# A nanobody against ribosomal protein bL9

Our target is large ribosomal subunit protein bL9 from Enterobacterales: MEVILLEEVKINEVKKLGILGDKVNVKTGYARNFLIPQGKAVQATKKNIENFDTLRARMEAELAKNQAKARDRVDEFEKLGNVTLEAKVGANDKLFGSIGSNDIAQAITTAGVPVSKKEVRLKDKLAIRSLGVHEIHIQVAQDVSARLTVTVVAQE

Our starting nanobody, numbered straight along the chain, is: QVQLVESGGGLVQPGGSLRLSCAASGSTFSITAMGWYRQAPGKQRELVAHITRKGSSLYADSVKGRFTISRDNAKNTVYLQMNSLKPEDTAVYYCNEAPAYRVDTGEFVAPGYNSWGQGTQVTVSS

Backbone model:
Amino acid sequence: MEVILLEEVKINEVKKLGILGDKVNVKTGYARNFLIPQGKAVQATKKNIENFDTLRARMEAELAKNQAKARDRVDEFEKLGNVTLEAKVGANDKLFGSIGSNDIAQAITTAGVPVSKKEVRLKDKLAIRSLGVHEIHIQVAQDVSARLTVTVVAQE
Amino acid sequence: QVQLVESGGGLVQPGGSLRLSCAASGSTFSITAMGWYRQAPGKQRELVAHITRKGSSLYADSVKGRFTISRDNAKNTVYLQMNSLKPEDTAVYYCNEAPAYRVDTGEFVAPGYNSWGQGTQVTVSS
């Protein structure tokens, strides 16, 4: 019996039957008593193949759309290049407080590139406490980040 | 709108010097904070030096002691004096007038525009 997988199906720890969307041949009993009743596969009828191909094309188009949006956002951050923050300075050029992800996200957004604090990645996850140039990253997508500099200067 | 024009780039031998200029022009120029940035082939743009409205300066660690940023408010010009040049300093150099975000108020304290010049090439050949 030929079936379309609706999820990853493993045979054992090393081998797998396939992944989502794979069309595979299996013993009829395995399909009818395990895969299909548990919602792990559907029979590869002409109608089911057409319906799944349509769904897969839609999912792939949505993924491509999201990847294009991620690339566009990286370009915006790279074009921005730097944001400059003024902060009050105490002794030894140390800030009275610190500059965290929220402050940086606000500065970037006000500069014209919308970003949330959850997307801002600080070096070693530490807040900025000194004047000068600091490198940060914006996590745009799981495997896509943009590099940006934050320049901290004394409030005059 | 403010227009920024860089000049003074060129080819120089290691150990040599160049002076870059960034002239601001336009009907409504306001000198605030200015920065010099550079971008080498295949690398992201990085800050080299920054000068505040009142003349305080900051430098990237890679250029401290070799580069000096200064400003001439009468000429609406910012300078970058580059001494003891190294092959690693080879890049296109850009000046930038960026709005400053004040952390305690959440407001900009500089022009509302992020203005970049067209860039000037600096090449240090070994």
């Amino acid at each position: 019996m030929e079936v379309i997988l609706l999820e990853e199906v493993k045979i054992n720890e090393v081998k797998k039957l396939g992944i989502l969307g794979d069309k595979v041949n299996v013993k009829t009993g395995y399909a009818r008593n395990f895969l299909i009743p548990q919602g792990k596969a559907v029979q590869a009828t002409k109608k089911n193949i057409e319906n799944f191909d349509t769904l897969r094309a839609r999912m792939e188009a949505e993924l491509a759309k999201n990847q294009a949006k991620a690339r566009d956002r990286v370009d915006e951050f790279e074009k921005l290049g730097n944001v400059t923050l003024e902060a009050k300075v105490g002794a030894n050029d140390k800030l009275f407080g610190s500059i965290g992800s929220n402050d940086i996200a606000q500065a970037i957004t006000t500069a014209g590139v919308p970003v949330s604090k959850k997307e801002v990645r600080l070096k070693d996850k530490l807040a900025i406490r000194s004047l000068g140039v600091h490198e940060i990253h914006i996590q745009v997508a799981q495997d896509v980040s943009a590099r940006l500099t934050v320049t901290v200067v004394a409030q005059e | 709108q403010v227009q920024l024009v860089e000049s003074g780039g060129g080819l120089v031998q290691p150990g040599g010097s160049l002076r870059l200029s960034c002239a601001a022009s336009g009907s409504t120029f306001s000198i605030t904070a200015m920065g010099w940035y550079r971008q080498a082939p295949g690398k992201q743009r990085e800050l080299v030096a920054h000068i505040t409205r009142k003349g305080s300066s900051l430098y990237a660690d890679s250029v401290k002691g070799r580069f000096t940023i200064s400003r001439d408010n009468a000429k609406n010009t910012v300078y970058l004096q580059m001494n003891s040049l190294k092959p690693e300093d080879t890049a296109v150099y850009y000046c930038n007038e960026a709005p400053a975000y004040r952390v305690d108020t959440g407001e900009f304290v500089a022009p509302g525009y992020n203005s970049w010049g067209q860039g000037t090439q600096v090449t240090v050949s070994s």

The site centres on a target strand running from Asn82 to Ala87. On one side lies a helix bearing Gln106, Ala107 and Thr110; on the other, a strand bearing Thr151 and Val153. The binder's CDR3 follows the central strand and reaches the helix, while CDR2 faces the other side.

Nothing here is measured: every structure and outcome is a computed prediction. Each round swaps binder residues in the best design so far, the incumbent.

## CDR3 and CDR2 along the strands

We begin with aspartate in place of Pro99, a CDR3 residue that grazes the target's Thr84. Predicted binding drops sharply. The model cannot place this variant confidently; perhaps the loop needs proline's rigidity, or tolerates a charge poorly here.

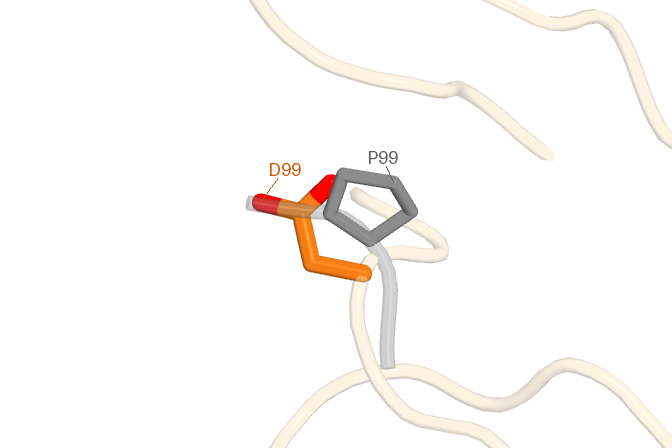
Aspartate in place of Pro99, with the old side chain gray and the new one orange; target residues, blue in these close-ups, are too distant to appear. Here and below, any dashes link polar atoms that lie close in one sampled model; the text goes by what most predictions agree on, which may be fewer bonds.

Next comes arginine in place of Leu58, in CDR2, where leucine brushes the target's Gly132 and Thr151 through Val153. I'd call this a loser for predicted binding. No reliable pose emerges, and a long, charged side chain may be awkward on that uncharged patch.

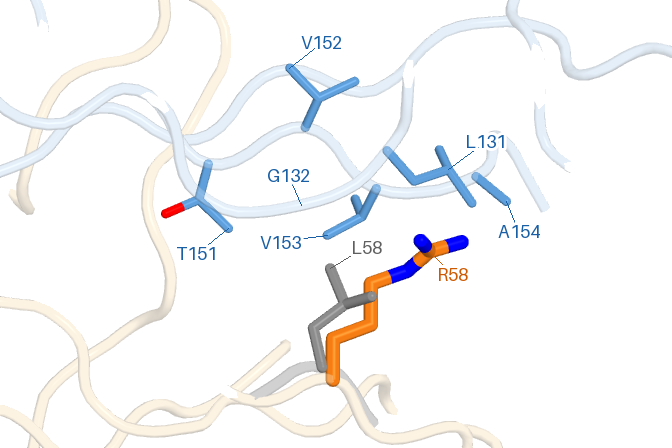
Arginine in place of Leu58, overlaid on the earlier pose near target Gly132, Thr151 and Val153.

Now take alanine in place of Ser57, tyrosine in place of Ala100 and leucine in place of Phe108. The serine has no lasting contact, Ala100 rests on the target's Glu86, and Phe108 on its Thr110 and Ala111. Under these swaps, the modelled interface becomes weaker. The pose is uncertain; tyrosine might crowd the strand, but we cannot separate the three.

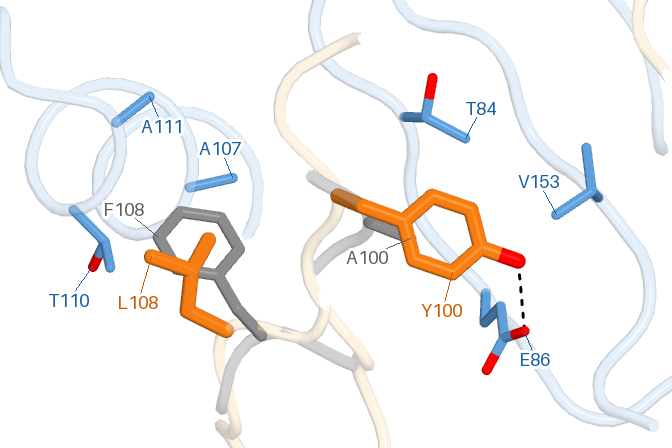
Tyrosine in place of Ala100 and leucine in place of Phe108, with target Thr84, Glu86, Thr110 and Ala111.

Consider valine in place of Tyr101. This CDR3 tyrosine makes backbone hydrogen bonds with the target's Thr84 and Glu86, and lies against Leu85, Gln106 and Ala107. Think of this swap as a predicted upgrade, and our new incumbent. Valine keeps the backbone bonds and trades the target's Gln106 for Thr110, although the binder's Asp104 loses its salt bridge to target Lys88. A compact, beta-branched residue favors strand geometry and probably fits better beside the helix.

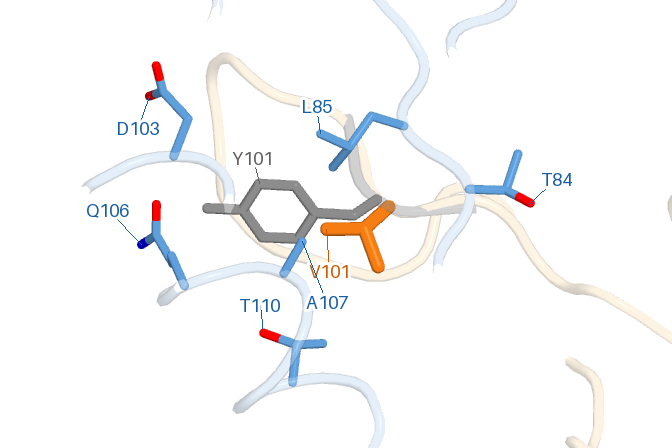
Valine in place of Tyr101, among target Thr84, Leu85, Ala107 and Thr110.

The next round puts valine in place of Leu58, asparagine in place of Val103 and tryptophan in place of Val109. Leu58 touches the target's Gly132 and Val153. Val103 meets its Leu85, Ala87 and Ile99 and pairs backbones with Glu86, which Val109 also touches. With these swaps, the binder is predicted to fall far behind the incumbent. The pose moves: Val58 keeps its partners, but positions 103 and 109 lose theirs. Putting a polar amide in a hydrophobic spot is one plausible cause.

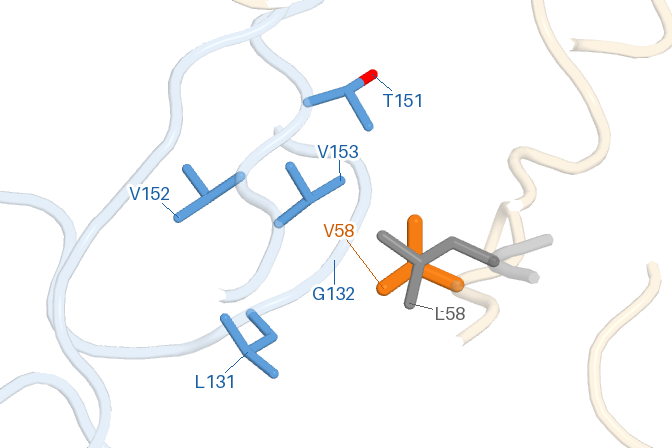
Valine in place of Leu58, near target Gly132, Thr151 and Val153.

## CDR3 at the helix, CDR2 at the sheet

Here we have valine in place of Ala100, leucine in place of Gly106 and leucine in place of Phe108. Ala100 sits on the target's Thr84 and Glu86, while Gly106 hydrogen-bonds through its backbone to Thr110, which Phe108 also touches. As for predicted binding, it improves, and all three swaps carry forward. Val100 and Leu108 keep the same partners, Leu106 settles on the target's Gln106, and the binder's Pro99 reaches target Leu80. Some hydrogen bonds go, so snugger packing may compensate, though no single swap earns the credit.

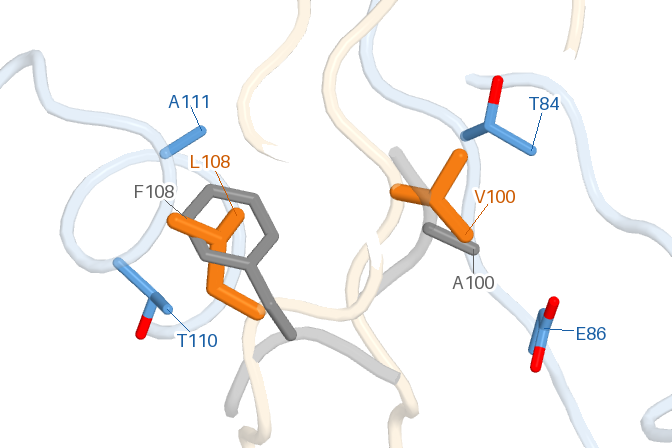
Valine in place of Ala100 and leucine in place of Phe108, with target Thr84, Glu86, Thr110 and Ala111.

We try asparagine in place of Leu58, which now rests only on the target's Gly132. Binding rises, per the model, and this becomes the incumbent. Asparagine adds contact with target Thr151, and the binder's His50 gains a hydrogen bond to target Thr84. A modest, neutral polar side chain may let CDR2 seat better than leucine or arginine does.

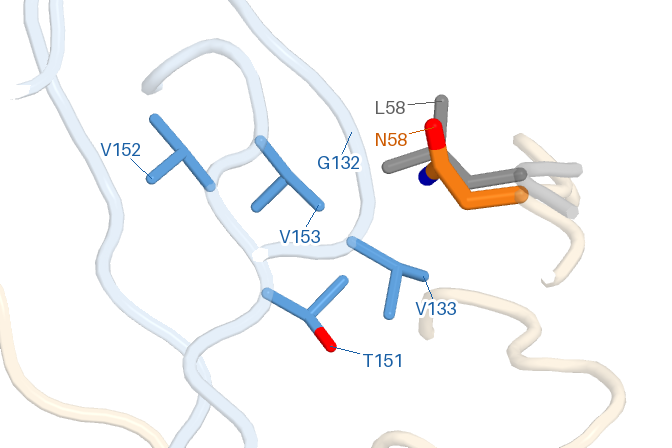
Asparagine in place of Leu58, beside target Gly132 and Thr151.

What about glycine in place of Val101? The valine pairs with the target's central strand and touches its Ala107 and Thr110. I'd call this a heavy loser in the prediction, with no trustworthy pose. Glycine could make the same backbone bonds, but it removes the packing and probably loosens the loop.

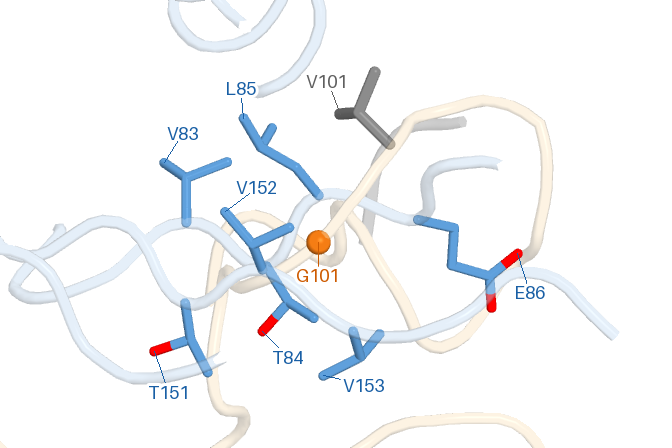
Glycine in place of Val101, overlaid on the earlier pose along target Thr84, Leu85 and Glu86.

Then come phenylalanine in place of His50, leucine in place of Thr52 and leucine in place of Pro99. His50 hydrogen-bonds to the target's Thr84, and Thr52 touches its Val153. Pro99 now pairs backbones with that same Thr84 and contacts target Leu80 and Ala111. Under these swaps, the computed interface becomes much weaker, and its geometry uncertain. Phenylalanine cannot supply histidine's hydrogen bond, and proline's constraint is gone again; either could matter.

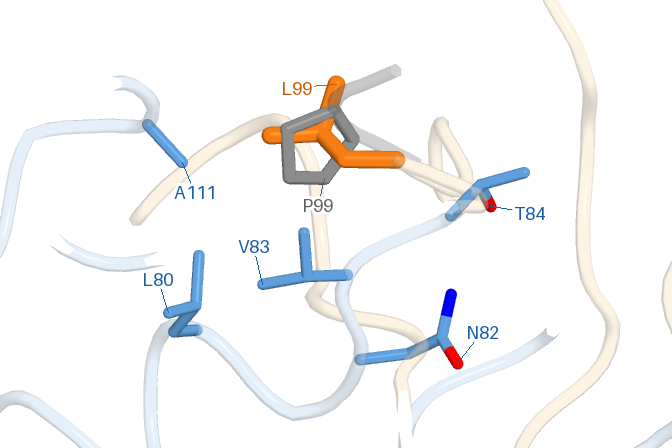
Leucine in place of Pro99, overlaid on the earlier pose near target Leu80, Thr84 and Ala111.

Take arginine in place of Leu106, which leans on the target's Gln106. Think of it as neutral for predicted binding, so leucine stays. Arginine touches the same glutamine, suggesting that either side chain supplies enough packing and the charge adds little.

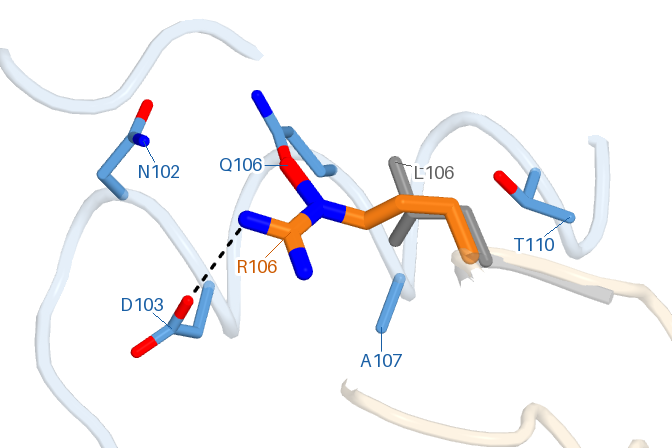
Arginine in place of Leu106, beside target Asp103, Gln106 and Thr110.

## The rim and the central strand

We move to tryptophan in place of Arg53, asparagine in place of Lys54 and isoleucine in place of Asn114. Arg53 has no persistent partner, Lys54 lies against the target's Glu156, and Asn114 skims its Lys79. With these in place, the modelled binder badly underperforms the incumbent. Trp53 finds target Val153, but the other two lose touch, and the binder's framework residues Tyr37 and Leu47 shed contacts as the pose shifts. Removing two positive charges near the target's acidic end may contribute.

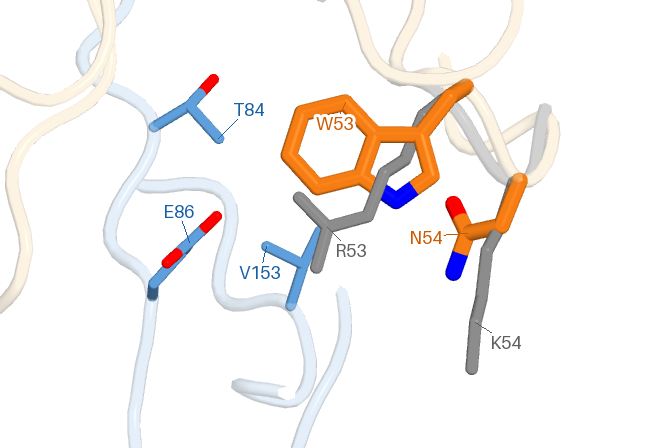
Tryptophan in place of Arg53 and asparagine in place of Lys54, with the old binder overlaid on the new pose near target Thr84, Glu86 and Val153.

Now try lysine in place of Arg53, isoleucine in place of Val101 and phenylalanine in place of Leu108. Arg53 is free, Val101 holds the target's strand and helix, and Leu108 grazes its Thr110 and Ala111. On this combination, predicted binding suffers. Lys53 stays free, Ile101 adds target Ala111, and Phe108 rests on target Thr110. The incumbent has regained the salt bridge from its Asp104 to target Lys88, and this variant loses it, perhaps because extra bulk nudges the loop.

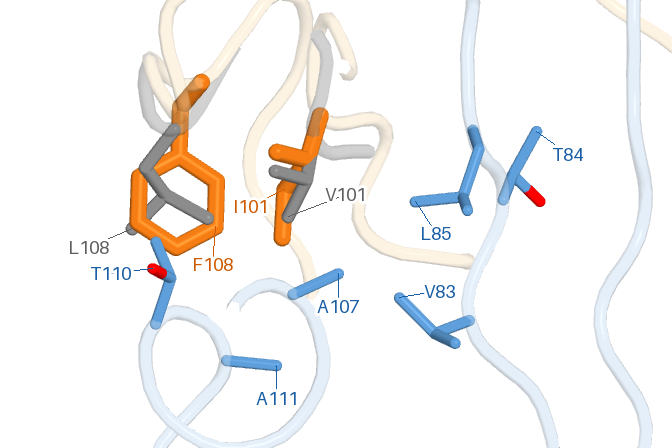
Isoleucine in place of Val101 and phenylalanine in place of Leu108, with target Leu85, Ala107, Thr110 and Ala111.

We test leucine in place of Ala33, lysine in place of Arg53 and methionine in place of Val101. Ala33, in CDR1, just reaches the target's Thr84; the other two start as before. Computed binding drops steeply. Met101 keeps valine's contacts and Lys53 makes none. Leu33 presses on target Thr84 while the binder's His50 loses its hold there, so leucine may displace the histidine, though that swap is not tested alone.

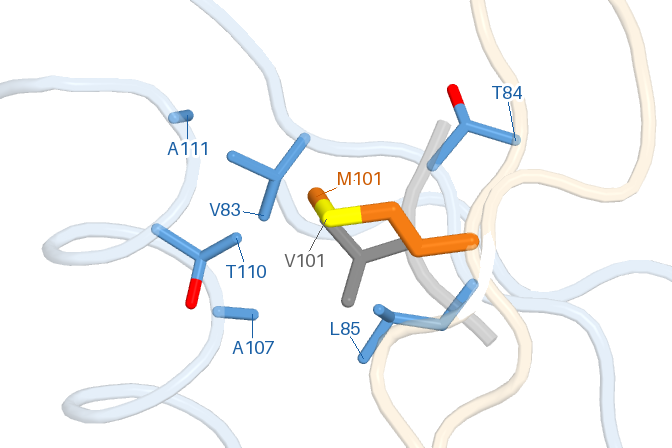
Methionine in place of Val101, among target Thr84, Leu85, Ala107 and Thr110.

Consider glycine in place of Asn58, methionine in place of Arg102 and phenylalanine in place of Leu108. Asn58 touches the target's Gly132 and Thr151, Arg102 forms a salt bridge with its Glu86, and Leu108 brushes its helix. I'd call the set a major predicted loss. No dependable pose results, but methionine cannot keep the salt bridge and glycine offers no side chain, so both are suspects.

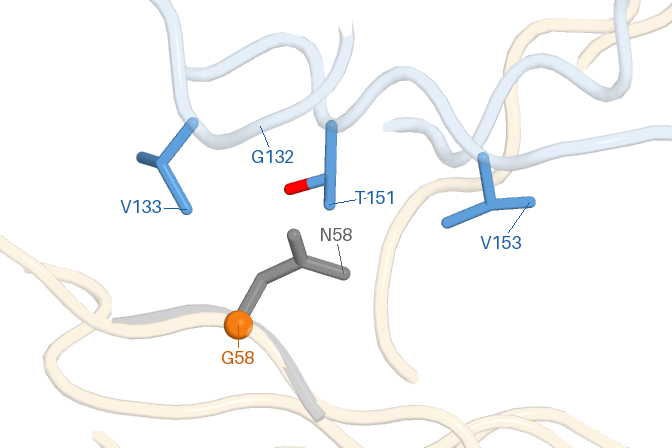
Glycine in place of Asn58, overlaid on the earlier pose near target Gly132 and Thr151.

Take phenylalanine in place of Asn114, the CDR3 residue skimming the target's Lys79. Under this swap, the predicted interface becomes neither stronger nor weaker, and the incumbent stands. The ring lands on target Leu80, but that hydrophobic contact brings no evident gain.

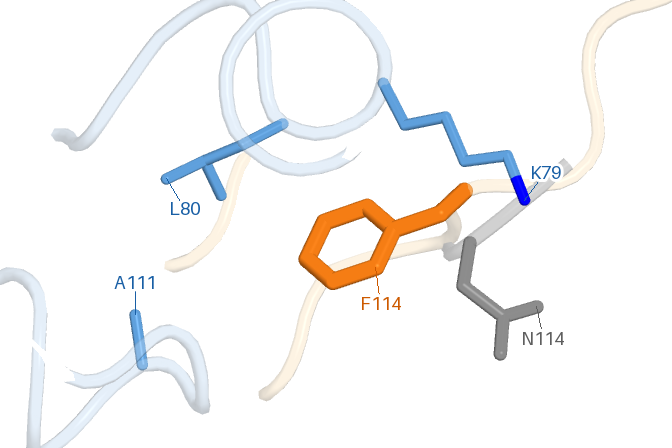
Phenylalanine in place of Asn114, near target Lys79, Leu80 and Ala111.

## What the target asks of a binder

The best design carries Asn58, Val100, Val101, Leu106 and Leu108. Its interface is modelled confidently, and it is predicted to bind far better than the start: QVQLVESGGGLVQPGGSLRLSCAASGSTFSITAMGWYRQAPGKQRELVAHITRKGSSNYADSVKGRFTISRDNAKNTVYLQMNSLKPEDTAVYYCNEAPVVRVDTLELVAPGYNSWGQGTQVTVSS

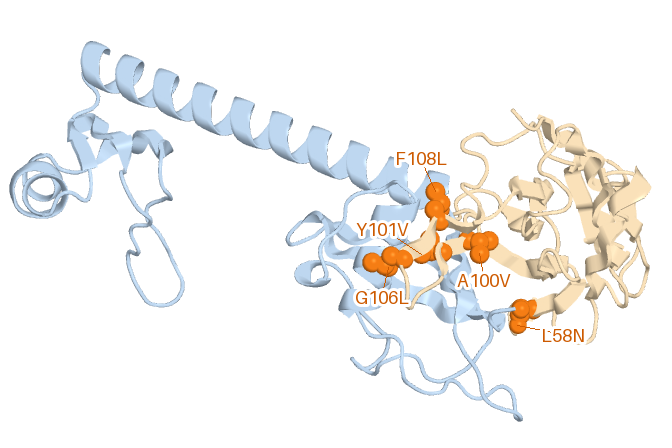
The final complex, with the target pale blue, the binder pale orange and the changed side chains as orange spheres.

The predictions favor a CDR3 that pairs with the target's Thr84 and Glu86 through the backbones of Pro99, Val101 and Val103. They favor proline at binder position 99 and a compact, branched hydrophobe at 101. Beside these, the binder's Arg102 and Asp104 supply charges complementary to target Glu86 and Lys88.

In CDR2, they favor neutral, polar asparagine at 58 and keeping His50's hydrogen bond to target Thr84, with framework Tyr37 and Leu47 in contact nearby. Val100, Leu106 and Leu108 are supported as a group, although binder position 106 also accepts arginine, and 114 accepts phenylalanine.

The models argue against aspartate at 99, glycine at 101 and arginine at 58. Less certainly, because these swaps come in combinations, they discourage bulk at 33, a polar residue at 103 and removing the positive charges at 53, 54 or 102.